Q: What is the target, and where does the binder sit?

A: It is 3-deoxy-D-manno-octulosonate 8-phosphate phosphatase from a Myxococcales bacterium, possibly just one domain of it. The binder, a nanobody, covers a patch of loops and helices with a strand at its edge. All structures and binding effects here are model predictions, not experimental findings.

Q: The target sequence is: MKTPPFHITRAQVAARASRVRLVLVDNDGTLTDGQCYYTARGEEMKVYSLRDGIGVQLLREAGVETAIVSREASEIAARRAETLKLPYTFLGVENKLEHLAQIEATTGFKRDVMAYMGDDVGDLEIMRALSAVSLVGTPADGHGLLRDHAHFISDKPGGHGAFRAFAEWLLAWRA

The starting nanobody, our first reference, is: QVQLVESGGGLVQPGRSLRLSCAASGYSFKYKLLAWYRQAPGKQRELVASIDTYGRTNYADSVKGRFTISRDNGKNTVYLQMNSLKPEDTAVYYCNVVTYNYWGQGTQVTVSS

A model of the two together, with the target as the first chain:
Amino acid sequence: MKTPPFHITRAQVAARASRVRLVLVDNDGTLTDGQCYYTARGEEMKVYSLRDGIGVQLLREAGVETAIVSREASEIAARRAETLKLPYTFLGVENKLEHLAQIEATTGFKRDVMAYMGDDVGDLEIMRALSAVSLVGTPADGHGLLRDHAHFISDKPGGHGAFRAFAEWLLAWRA
Amino acid sequence: QVQLVESGGGLVQPGRSLRLSCAASGYSFKYKLLAWYRQAPGKQRELVASIDTYGRTNYADSVKGRFTISRDNGKNTVYLQMNSLKPEDTAVYYCNVVTYNYWGQGTQVTVSS
């Protein structure tokens, strides 16, 4: 049983999905499984799913851009964004909801065309705000509070195709 | 620590032009989303222009057609060409590496008769 608690209709989902121009996505725990290899020099490696990269390509082919929004100012996340050729990346973001105005200004997109996928409590406020005007999702292993607010809950965990599942779900509603 | 240095500000008459530059040493602008912001006295800081990793630009309505943002990744520099300046363009202008939210110290632009 995974019906969203927000009473959003199928017609509303289709209308919102048709407006999406940008998908904001958390890095750790959403594009990754939340694991990181550490040495005495700090974090060395994160693991990303190639399936999620295909999700980015499918969205781009449909005219939808993707942007990473991360609390961590990670060079690893920056390099992943480079290899995915993302036009926008926002790292070192202490409060994602407060940062949304800067995201709107610098991208030229308004929040009602921004979908969001995140996995933990740091995503809660921005997901609540975007759930009112657009579409939000979480991985199978997303925090319980996010699952209560998500329009889409992937059957895949973070870092294992959860983002691609969200991308395909959004695109399935778009005509 | 990343240090961004703005230059090119000054006092100019209405209708004239200025070119602002922002450079970083030891830090690459390549693959970064870059922007210029400005803050007039008593007002909030506002976006002037942004340029993404593909070179696509976005402008505030108040400066469209007069200002041009550009980047030279080889010189690790972002520019703001400001033409047809008006008194309402008077502000401190800030360079911003949006990707990591790094800010410069700002450069004053004053447009006055």

How are residues numbered?

A: Sequentially along each chain, with no antibody numbering scheme. Every mutation is in the binder, and each candidate is compared with the reference, the best design so far.

Q: The first candidate combines Y31I and N96H. In CDR1, Y31 rests against target E82, while N96 in CDR3 grazes target Q102. What happens?

A: Predicted affinity decreases sharply, and the model cannot place the binder reliably. Isoleucine offers nothing polar to a glutamate, and histidine adds bulk, but either could be responsible.

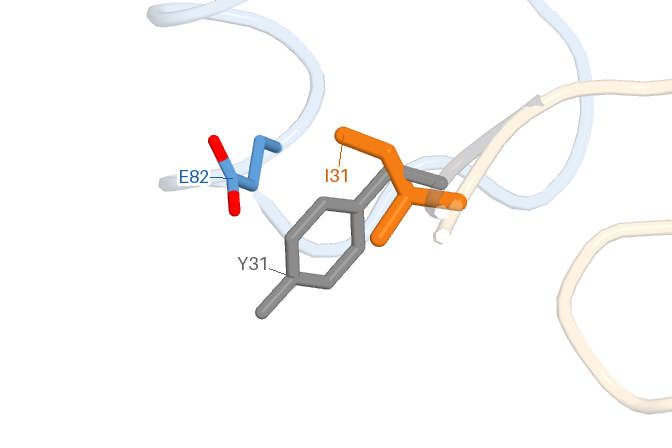
Y31I beside target E82, with the old side chain gray, the new one orange and target residues blue. Each close-up shows one of several predicted models, with close polar atoms joined by dashes; the text follows the consensus of the predictions, so the two can differ.

Q: What about S28T, L33V and Y54D? In CDR1, S28 has no steady partner and L33 lies against target Y88 and F90. In CDR2, Y54 touches target K85 and P87 and hydrogen-bonds to the K85 backbone.

A: Together they give a large predicted loss, with no dependable pose. Two contacting side chains shrink at once, though the blame cannot be apportioned.

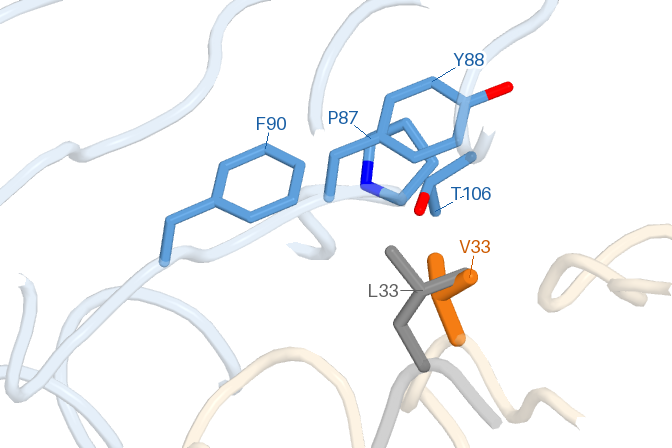
L33V with target P87, Y88, F90 and T106.

Q: Next come T53V and T99S. T53 in CDR2 touches target P87 and hydrogen-bonds to the target's L86 backbone. T99 in CDR3 contacts target T89 and L91, bonding backbone to backbone with L91.

A: Predicted affinity decreases. V53 still touches P87 but has no hydroxyl and loses the L86 bond. S99 keeps the L91 backbone bond and adds one to the T89 backbone, but loses its packing. Either sacrifice may matter.

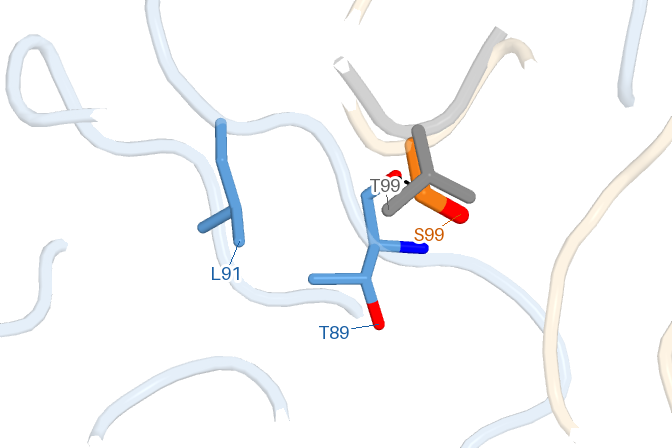
T99S with target T89 and L91.

Q: And S50Y with N58D, both in CDR2? S50 touches target T106 and hydrogen-bonds to its backbone, while N58 bonds to the backbone of target A105.

A: The predicted loss is large, and no convincing pose emerges. Tyrosine may crowd the space, and aspartate cannot donate a side-chain hydrogen bond as asparagine does. The two effects are not separated.

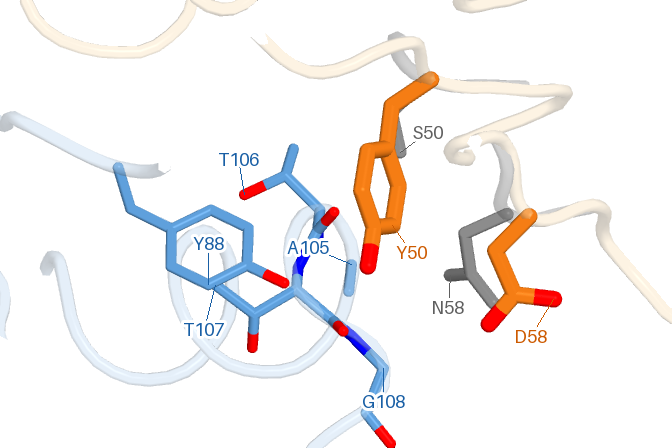
S50Y and N58D laid onto the reference pose, with target Y88, A105, T106 and T107.

Q: R56 in CDR2 forms a salt bridge with target E65. How does R56K fare?

A: Predicted affinity falls steeply, leaving the pose uncertain. Lysine keeps the charge, so arginine's reach and broad, flat guanidinium group probably count too.

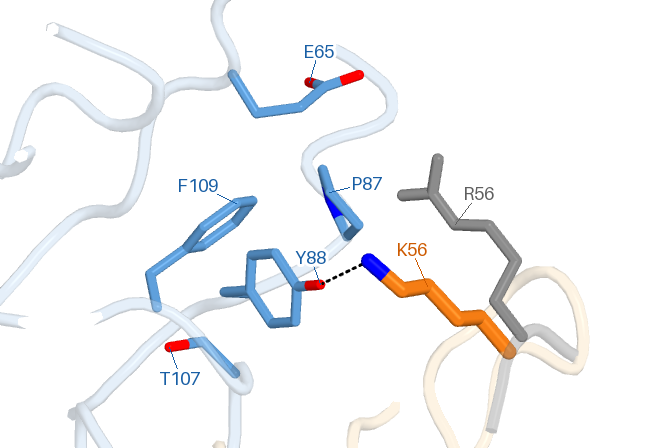
R56K with target E65, P87, Y88, T107 and F109.

Q: D52, also in CDR2, sits against target P87 and Y88. What does D52I do?

A: It brings a predicted loss. I52 touches Y88 but leaves P87. Binder L33 also loses Y88, T53 its L86 bond, and R56 its salt bridge to E65. The bulkier, branched side chain may push its neighbors out of position.

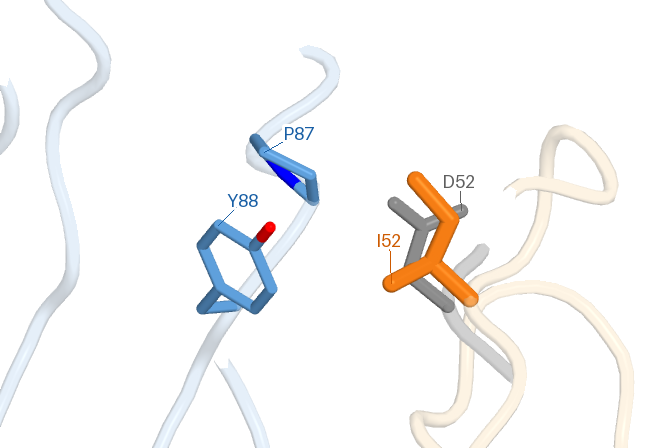
D52I with target P87 and Y88.

Q: What of S28T alone, where the serine has no steady target contact?

A: There is a large predicted loss and no reliable placement. The contacts do not explain it.

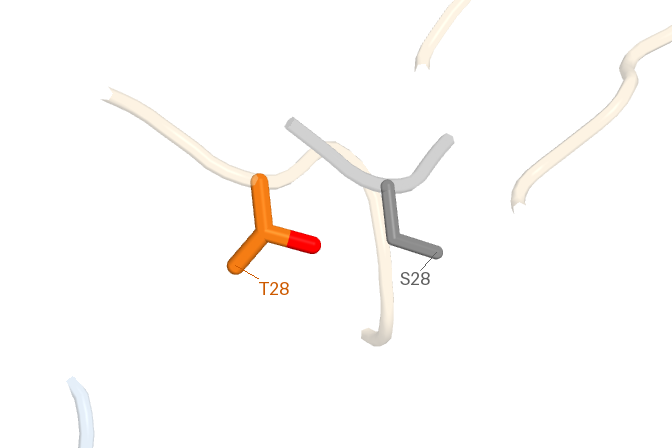
S28T, with no target residue close enough to be drawn.

Q: And Y54D alone, replacing the tyrosine that touches target K85 and P87 and bonds to the K85 backbone?

A: Predicted affinity drops greatly, again without a trustworthy pose. This particular reference may rely on the ring's contacts, which a short aspartate would struggle to reproduce.

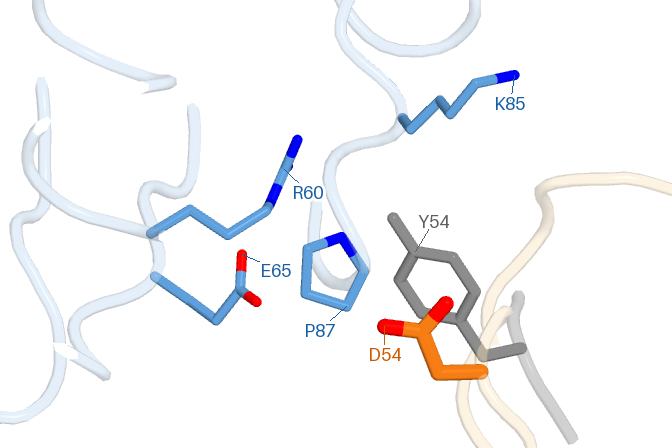
Y54D with target R60, E65, K85 and P87.

Q: T53 bonds to the target's L86 backbone and leans on target P87. What follows from T53S?

A: A large predicted loss, with the pose unresolved. Serine retains the hydroxyl, so threonine's methyl probably helps by packing or by orienting that hydroxyl.

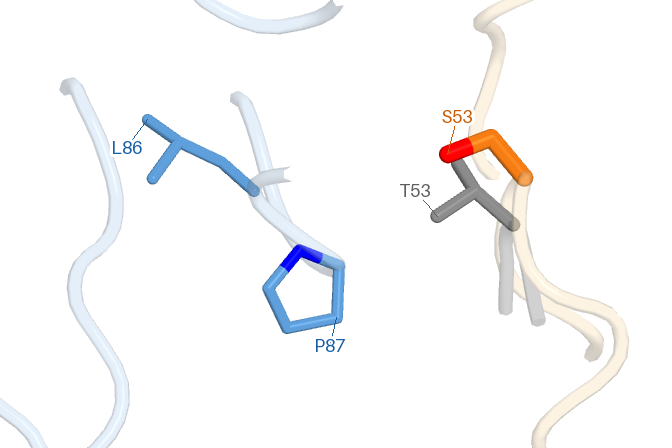
T53S with target L86 and P87.

Q: How about R56L, at the salt bridge with target E65?

A: Predicted affinity decreases heavily, and no pose is convincing. Leucine cannot pair with glutamate. Taken with lysine, it suggests that neither hydrophobic bulk nor charge alone replaces arginine.

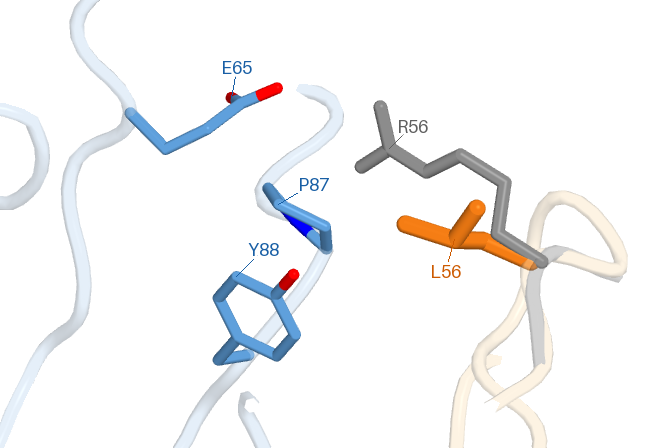
R56L laid onto the reference pose, with target E65, P87 and Y88.

Q: Another candidate pairs Y31S with L33V. Y31 rests on target E82, and L33 on target Y88 and F90. What is the result?

A: Predicted affinity increases, and this becomes the reference. S31 hydrogen-bonds to E82 and touches both it and target A78, while V33 only brushes target P87, Y88 and T89. Binder K32 gains a salt bridge with target E75, binder Y37 a bond to target T106, and T53 contact with E82. Binder L47 lets go of target A105, and S50 of T106. A hydroxyl suits glutamate, and the smaller pair may let CDR1 settle differently, but neither mutation earns sole credit.

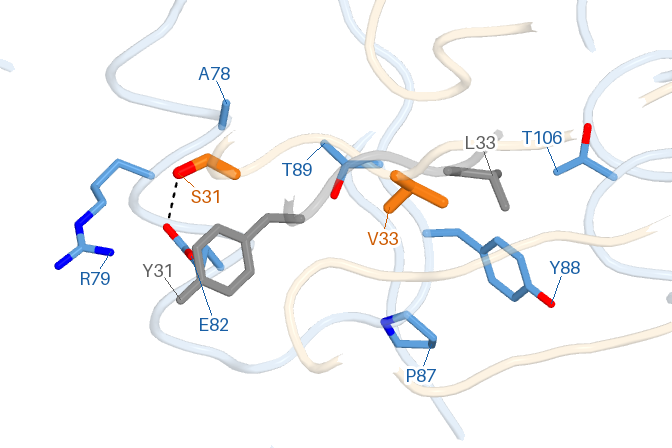
Y31S and L33V with target A78, E82, P87, Y88 and T89.

Q: N58 now only grazes target Y88, T106 and T107. What does N58S do?

A: It produces a large predicted loss. S58 has no steady partner, and binder Y100 loses a hydrogen bond to the target's E75 backbone. Such light contacts explain little, though asparagine may help hold the overall orientation.

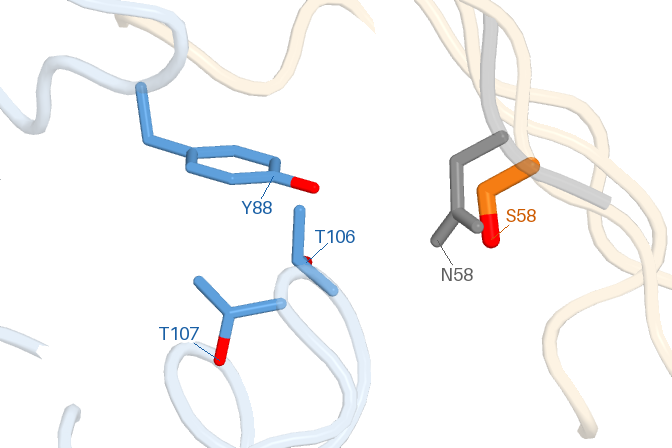
N58S with target Y88, T106 and T107.

Q: In this reference D52 touches target P87. What about D52S?

A: That is a predicted gain, and it is carried forward. S52 fits against both P87 and target Y88. Binder V33 settles onto Y88, L47 recovers target A105, and S50 regains its bond to the target's T106 backbone. The S31 contact with A78, the K32 salt bridge and the Y37 bond disappear. Given the isoleucine result, a small, neutral side chain seems to fit these rings best.

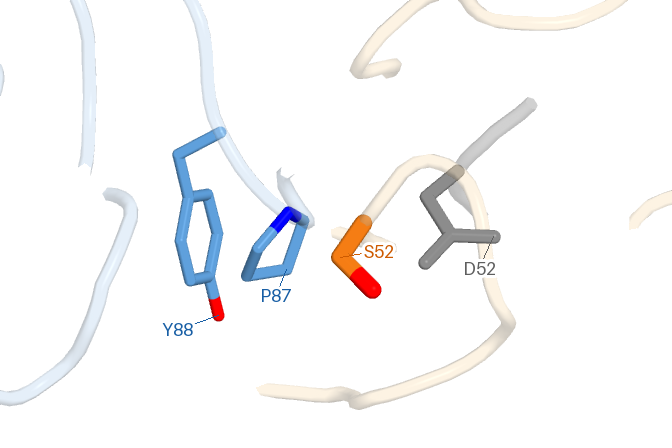
D52S with target P87 and Y88.

Q: Now consider V33L, S52R and Y54E. V33 contacts target Y88, S52 target P87 and Y88, and Y54 target K85.

A: Predicted affinity decreases sharply, with no credible pose. Arginine may be too big for the space serine occupies, but the other mutations could contribute.

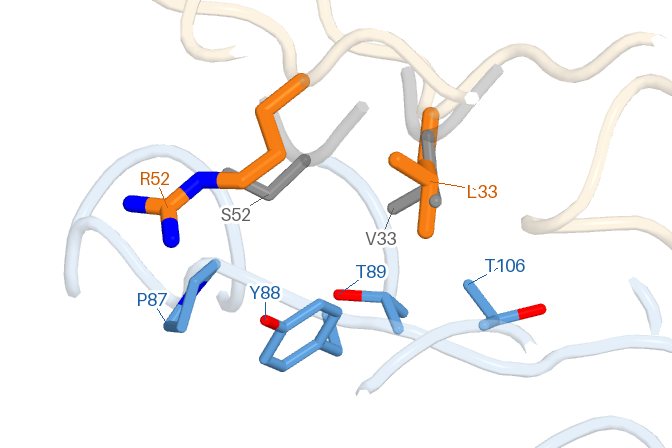
V33L and S52R with target P87, Y88, T89 and T106.

Q: T99 lies against target T89 and L91 and bonds backbone to backbone with L91. How does T99F compare?

A: The predicted loss is large. F99 instead contacts target F90, V93, H99, Q102 and I103, and the backbone bond is gone. Binder Y100 loses target A73 and L91. Binder K30 and K32 gain salt bridges to target E82 and E75, respectively, and Y54 bonds to the E82 backbone. The ring apparently pulls CDR3 out of register, at a cost the new contacts do not repay.

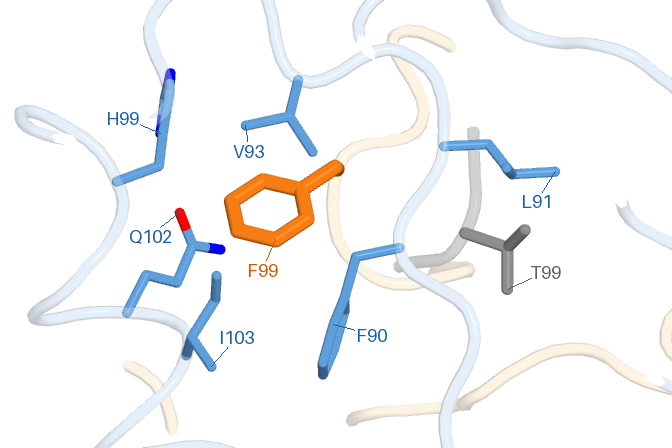
T99F, with the old binder laid onto the new pose, beside target F90, L91, V93, H99, Q102 and I103.

Q: What about S28T, K32L and Y54D together? S28 and K32 in CDR1 have no steady partners, and Y54 touches target K85.

A: Predicted affinity increases, making this the reference. T28 brushes target E82, D54 brushes target P87, and L32 has no steady contact. Binder R56 leaves target Y88, T107 and F109 to lie against P87 and E65, restoring its E65 salt bridge. Removing the neighboring tyrosine may permit that shift, but no mutation is isolated. S28T and Y54D each gave large predicted losses in the starting design, so their effects appear to depend on context.

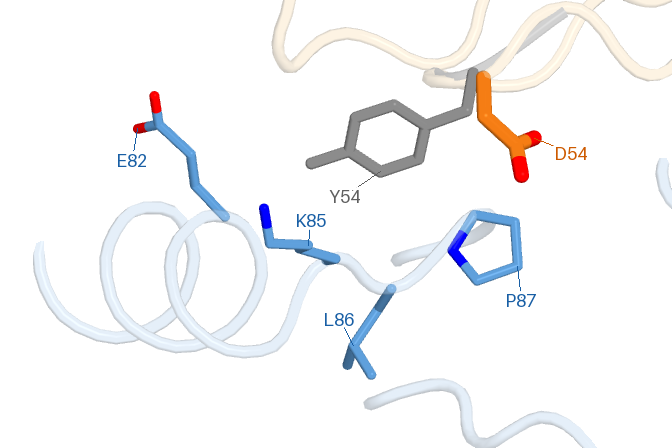
Y54D with target E82, K85, L86 and P87.

Q: And S52H, T53S and Y100I? S52 touches target P87 and Y88, T53 bonds to the target backbone at L86 and P87, and Y100 in CDR3 covers target A73, A78 and L91.

A: They bring a large predicted loss and no secure pose. Histidine may crowd position 52, T53S was already unfavorable alone, and isoleucine lacks tyrosine's broad face. Their shares are unknown.

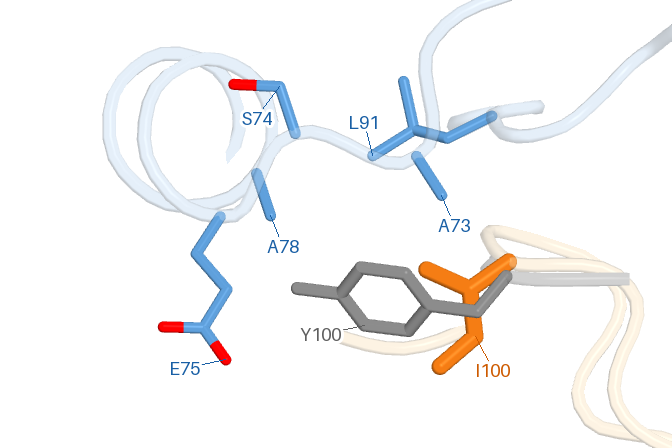
Y100I laid onto the reference pose, with target A73, E75, A78 and L91.

Q: Which design is best overall?

A: The one carrying S28T, Y31S, K32L, L33V, D52S and Y54D, with a large predicted gain over the start and a confidently modelled interface.

Its sequence is: QVQLVESGGGLVQPGRSLRLSCAASGYTFKSLVLAWYRQAPGKQRELVASISTDGRTNYADSVKGRFTISRDNGKNTVYLQMNSLKPEDTAVYYCNVVTYNYWGQGTQVTVSS

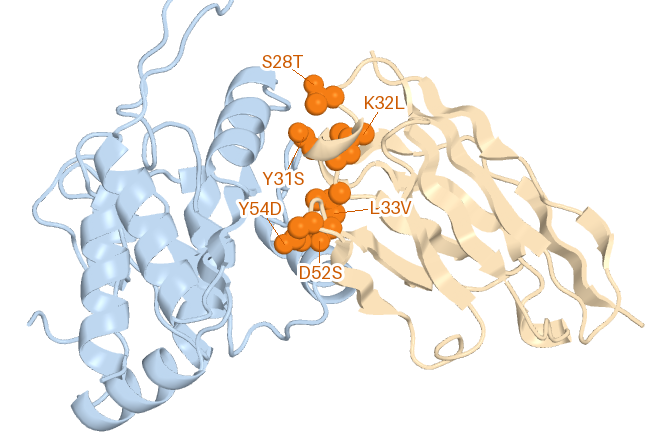
The final complex, with the target pale blue, the binder pale orange and side chains that differ from the start as orange spheres.

Q: What does this target want from a binder?

A: The predictions favor a close fit along the target's L86 to G92 stretch, with several hydrogen bonds to its backbone. In the binder, that means a small serine at 52 against target P87 and Y88, threonine at 53 bonding to L86 and P87, and threonine at 99 aligned with L91. Binder V98 lies on target F90, Y100 covers A73, A78 and L91, and N101 bonds to G92.

Around that core, they favor arginine at binder position 56 for target E65, and binder S50 and N58 for the backbone of target T106 and A105. Binder S31 and V33, facing target E82 and Y88, are favored as a pair.

They disfavor bulk at binder positions 52 and 99, and replacing T53, R56 or N58, even conservatively. Mutations at 28 and 54 need judging in context, and extra salt bridges are no guarantee of a predicted gain.